# Designing an antibody against ribosomal protein bL17

The binder covers a patch of the bacterial large ribosomal subunit protein bL17 where helices meet strands and the end of the chain. Acidic and basic side chains lie among nonpolar ones there. All structures and binding outcomes below come from computer prediction, not from experiment.

Target sequence: MRHQKHKYRIGNGPAHRVSLMKNLAIEVIDHGKIKTTVTKCKAIKPYVEKLITIAKEDTVANRRLAFKKLNNKEAVQKLFTDVAPKFKDRNGGYTRIMKMADARVGDNAPMAYIALVD

Starting antibody Fv: VH: QVQLVQSGGEVKKPGASVKVSCKASGYTDRGGKISWVRQAPGQGLEWMGWILPHNGITKYAQKVQGRVSMTIDTHTSTANMELRSLRSDDTAVYYCAKEIRRFLSSEGPRRRDVWGQGTTVTVSS VL: DVVMTQSPLSLPVTLGQPASISCRSSQSLRNSNYTNNLSWFQQRPGQSPRRLIYKGSNRDSGVPDRFSGSGSGTDFTLKISRVEAEDVGVYYCMQDTLSTYTFGGGTKVEIK

Numbering is sequential along each chain. Binder residues are marked heavy or light, and unmarked residues belong to the target.

## 1. Heavy L104G

Heavy Leu104 in CDR-H3 rests against Met98 and Val117, and its backbone hydrogen-bonds to Asp118. What happens without its side chain?

Result: The design comes out behind in the prediction, with no reliable pose, so the start remains the current lead. Glycine probably costs nonpolar contact and loosens the loop.

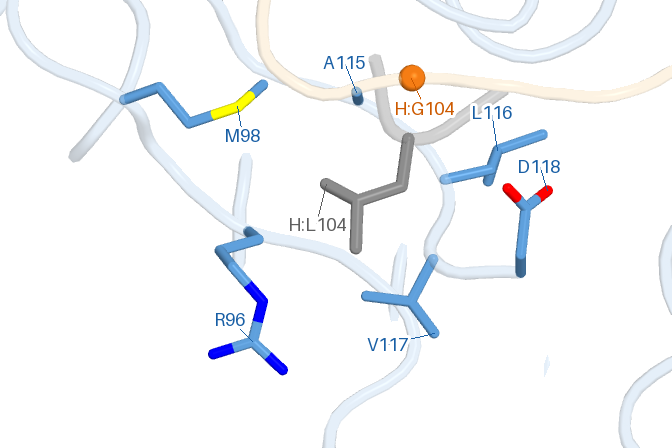
Heavy L104G near Met98, Val117 and Asp118, with the old side chain gray, the new residue orange and the target blue. Only one of the repeated predictions is pictured each time, with dashes for its possible hydrogen bonds; the text goes by what most predictions agree on, which may be fewer bonds.

## 2. Heavy R30N and G31A

In CDR-H1, heavy Arg30 lies against Pro85 and the like-charged Lys88, while heavy Gly31 grazes Thr81, Asp82, Pro85 and Lys86. How do asparagine and alanine compare?

Result: The predicted effect is positive, and both substitutions enter the current lead. Heavy Asn30 only brushes the target, heavy Ala31 presses against Asp82 and Lys86, and heavy Leu104 loses its Met98 contact. Reduced repulsion, the added methyl group or both may be responsible.

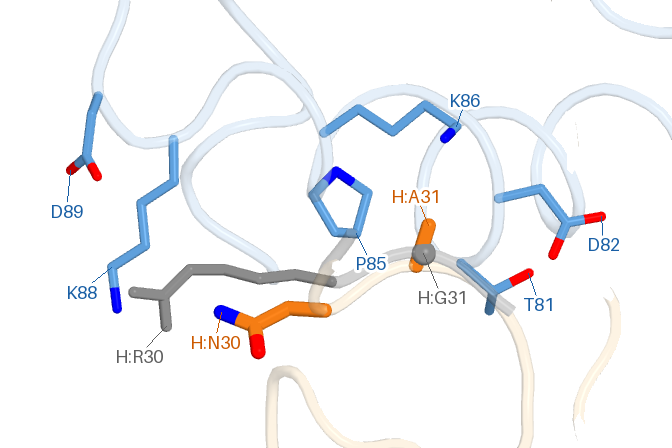
Heavy R30N and G31A beside Asp82, Pro85, Lys86 and Lys88.

## 3. Heavy L104D

Heavy Leu104 still touches Val117 and bonds to Asp118. How does an acid fare here?

Result: It is predicted to be strongly deleterious, and no dependable pose emerges. A carboxylate likely suits neither nonpolar Val117 nor acidic Asp118.

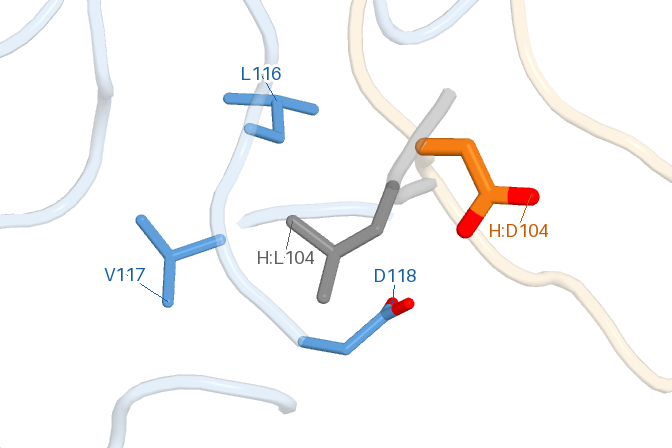
Heavy L104D overlaid on the earlier pose, near Val117 and Asp118.

## 4. Heavy A31G, L52I and R110I, light N37S

Heavy Ala31 contacts Asp82 and Lys86, and heavy Leu52 in CDR-H2 contacts Thr81. Heavy Arg110 and light Asn37 have no steady target partner. What does changing them together do?

Result: The design falls far behind in the prediction, its placement uncertain. Losing the methyl group or moving leucine's branch point may disturb the fit, but neither is isolated.

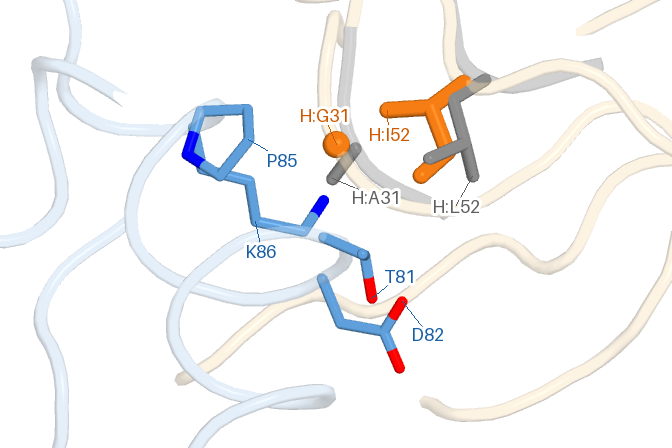
Heavy A31G and L52I near Thr81, Asp82 and Lys86.

## 5. Heavy N30I, L52N, N55F and R102Q

Heavy Asn30 skims Pro85 and Lys88, heavy Leu52 meets Thr81, heavy Asn55 hydrogen-bonds to Asp58, and heavy Arg102 grazes Asp118. What follows from redistributing polar and nonpolar groups?

Result: By the model, this design is less likely to bind, and its pose is unresolved. Phenylalanine cannot make asparagine's side-chain hydrogen bond, one of several possible causes.

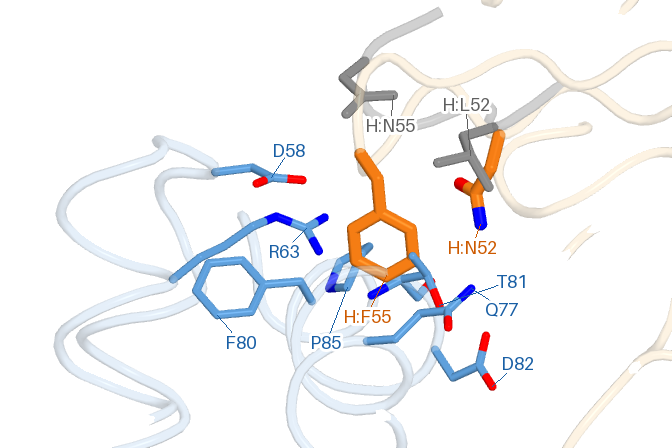
Heavy N55F and L52N overlaid on the earlier pose, near Asp58 and Thr81.

## 6. Heavy R101P and L104M

Heavy Arg101 in CDR-H3 hydrogen-bonds to the backbone of Asp30 and, through its own backbone, to Lys86. Heavy Leu104 sits against Val117. How does the loop take proline and methionine?

Result: The pair is expected to hurt greatly, and no trustworthy pose appears. Proline lacks arginine's hydrogen-bond donors and may distort the loop, though this design alone cannot separate the substitutions.

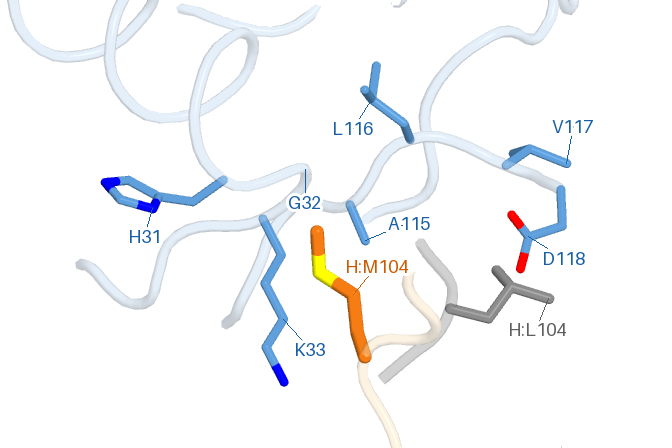
Heavy L104M overlaid on the earlier pose, near Leu116, Val117 and Asp118.

## 7. Light S99L

Light Ser99 in CDR-L3 makes no steady target contact. Does leucine make a difference?

Result: The predicted effect is strongly negative, with no settled pose. The contacts do not explain why.

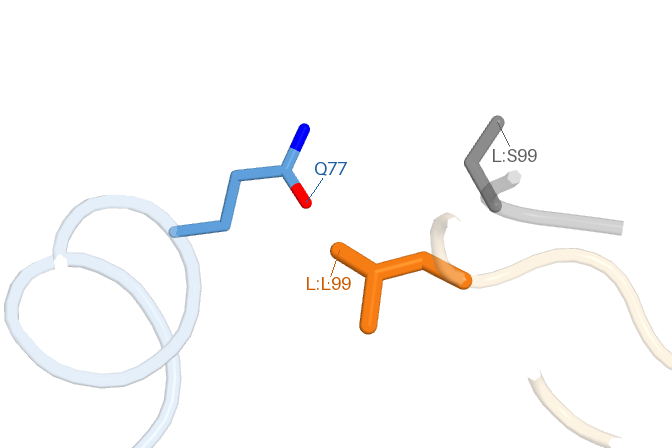
Light S99L shown with Gln77.

## 8. Heavy L104M

Return to heavy Leu104, beside Val117 and bonded to Asp118. What does methionine do alone?

Result: It is predicted to be neutral, and the current lead keeps leucine. Methionine preserves the backbone bond and touches Arg96, Met98, Val117 and Asp118, so wider contact need not mean improvement. Either nonpolar side chain seems adequate, which points to proline as the problem in design 6.

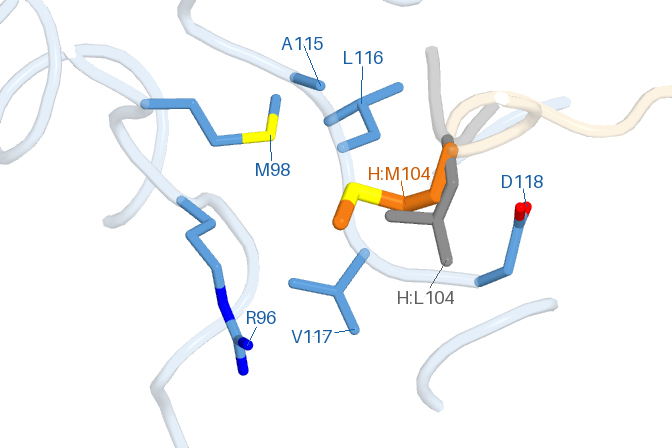
Heavy L104M among Arg96, Met98, Val117 and Asp118.

## 9. Heavy D29Q

Heavy Asp29 in CDR-H1 forms a salt bridge with Lys86. What if a longer, neutral amide takes its place?

Result: The model finds binding far less likely and cannot place the antibody reliably. Losing the charge that pairs with Lys86 is the probable reason.

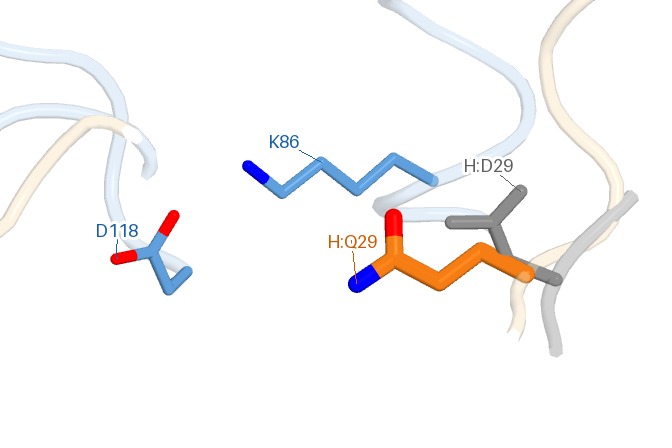
Heavy D29Q near Lys86 and Asp118.

## 10. Heavy D29S, H54L, F103V and L104I

Heavy Asp29 pairs with Lys86, and heavy Leu104 meets Val117. Heavy His54 rests on Thr81 and Pro85 while hydrogen-bonding to Asp58 and the Phe80 backbone. Heavy Phe103 covers Gly32, Lys86 and Leu116. How does replacing them all turn out?

Result: The combination is predicted to be highly deleterious and yields no clear pose. Removing the acid, histidine's polar ring and the phenyl ring could each contribute.

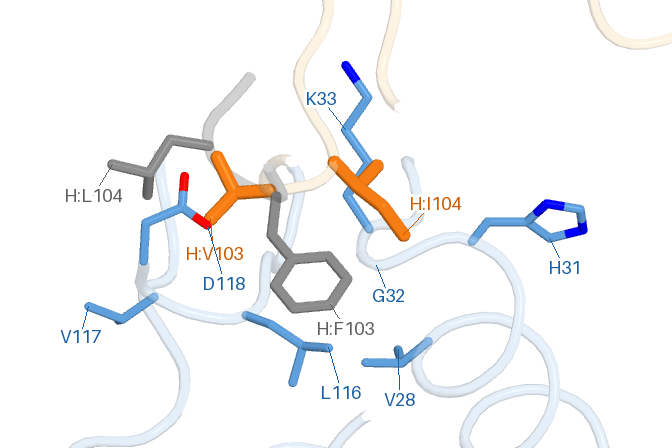
Heavy F103V and L104I overlaid on the earlier pose, near Gly32, Leu116 and Val117.

## 11. Heavy D29G, N55S, S106R and R110Y

Heavy Asp29 and heavy Asn55 engage Lys86 and Asp58, respectively. Heavy Ser106 and heavy Arg110 in CDR-H3 lack steady target contacts. Where does this combination land?

Result: It lands far behind in the prediction, without a convincing pose. Loss of the salt bridge would fit design 9, although the other substitutions may matter too.

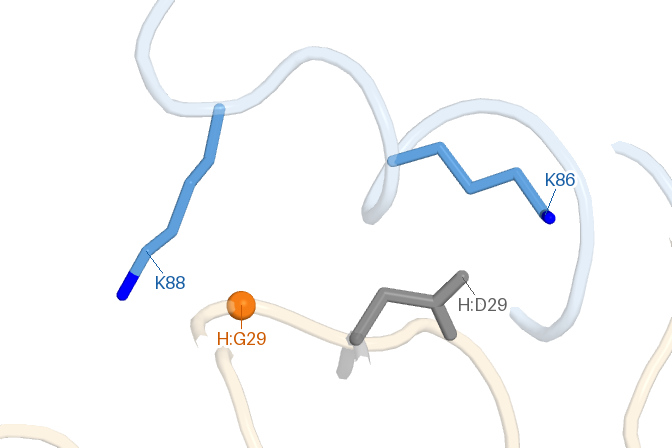
Heavy D29G near Lys86 and Lys88.

## 12. Heavy A31R and S106I

Heavy Ala31 nestles against Asp82 and Lys86, while heavy Ser106 has no lasting target contact. What do larger side chains bring?

Result: They are expected to hurt badly, and the pose is undetermined. Arginine may crowd the site or repel Lys86, but isoleucine's share is unknown.

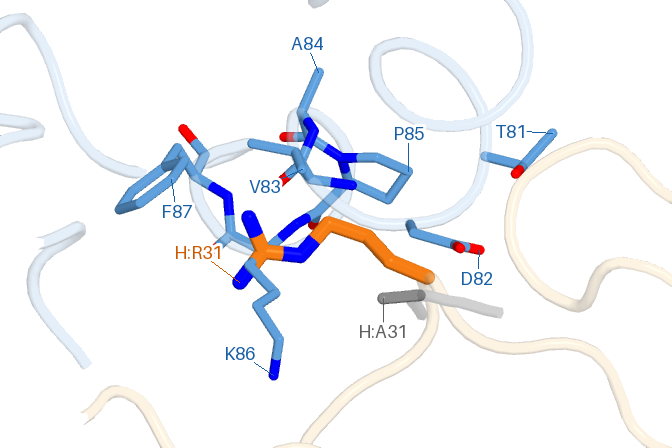
Heavy A31R overlaid on the earlier pose, near Asp82, Pro85 and Lys86.

## 13. Light N33L

In the current lead, still design 2, light Asn33 of CDR-L1 just brushes Ile26, Asn72 and Glu74. How does a nonpolar residue of similar size compare?

Result: Leucine comes out ahead in the prediction and joins the current lead. It settles against Asp30, Glu74 and Lys78, plausibly using the carbon portions of these charged side chains.

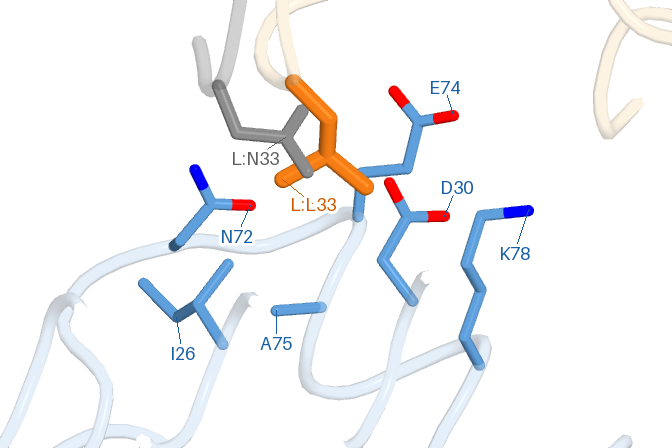
Light N33L near Ile26, Asp30, Glu74 and Lys78.

## 14. Heavy S106F, light N31S, T35H and N37Y

In CDR-L1, light Asn31 rests on Glu74, light Thr35 grazes Asp30, and light Asn37 grazes Glu74. Heavy Ser106 has no steady target partner. What comes of a serine and several rings?

Result: The set is predicted to be beneficial and is carried forward. Light Ser31 hydrogen-bonds to Glu74, light His35 to Asp30, and light Tyr37 to Glu74 and Lys78, while heavy Phe106 only skims Lys33. Light Leu33 trades Lys78 for Ile26 and Asn72, and heavy Arg101 gains a bond to the backbone of target His31. The polar network probably helps, though no single substitution can be credited.

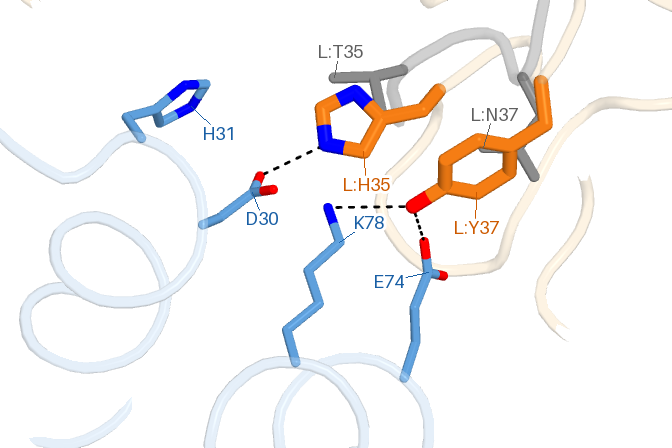
Light T35H and N37Y near Asp30, Glu74 and Lys78.

## What this target wants

Design 14 is the best overall, far ahead of the start in the prediction, with moderate confidence in its modelled interface. It carries heavy R30N, G31A and S106F with light N31S, N33L, T35H and N37Y.

Final sequence: VH: QVQLVQSGGEVKKPGASVKVSCKASGYTDNAGKISWVRQAPGQGLEWMGWILPHNGITKYAQKVQGRVSMTIDTHTSTANMELRSLRSDDTAVYYCAKEIRRFLSFEGPRRRDVWGQGTTVTVSS VL: DVVMTQSPLSLPVTLGQPASISCRSSQSLRSSLYHNYLSWFQQRPGQSPRRLIYKGSNRDSGVPDRFSGSGSGTDFTLKISRVEAEDVGVYYCMQDTLSTYTFGGGTKVEIK

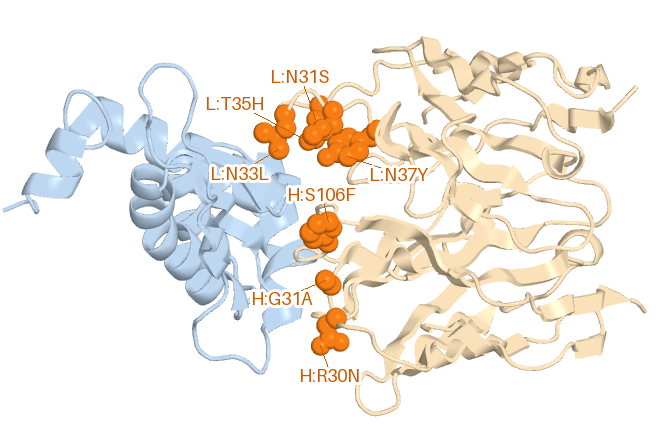
The final complex, with the target pale blue, the binder pale orange and side chains changed from the start as orange spheres.

On the heavy chain, the predictions most directly favor an acid at position 29 facing Lys86, and leucine or methionine at 104 beside Val117. Combined substitutions suggest, less firmly, a neutral residue at heavy 30 with alanine at 31. They also support keeping heavy Arg101 for bonds to the target backbone, heavy Phe103 against Leu116, and polar heavy His54 and Asn55 toward Asp58.

On the light chain, the predictions favor leucine at 33 and, as a group, hydrogen-bonding side chains at 31, 35 and 37 facing Asp30, Glu74 and Lys78. Light Lys55 also forms a salt bridge with Asp30, though it is never varied.

The predictions argue against removing the charge at heavy 29, against glycine or aspartate at heavy 104, and probably against proline at heavy 101. They also disfavor leucine at light 99, a reminder that a position without target contacts is not necessarily free to change.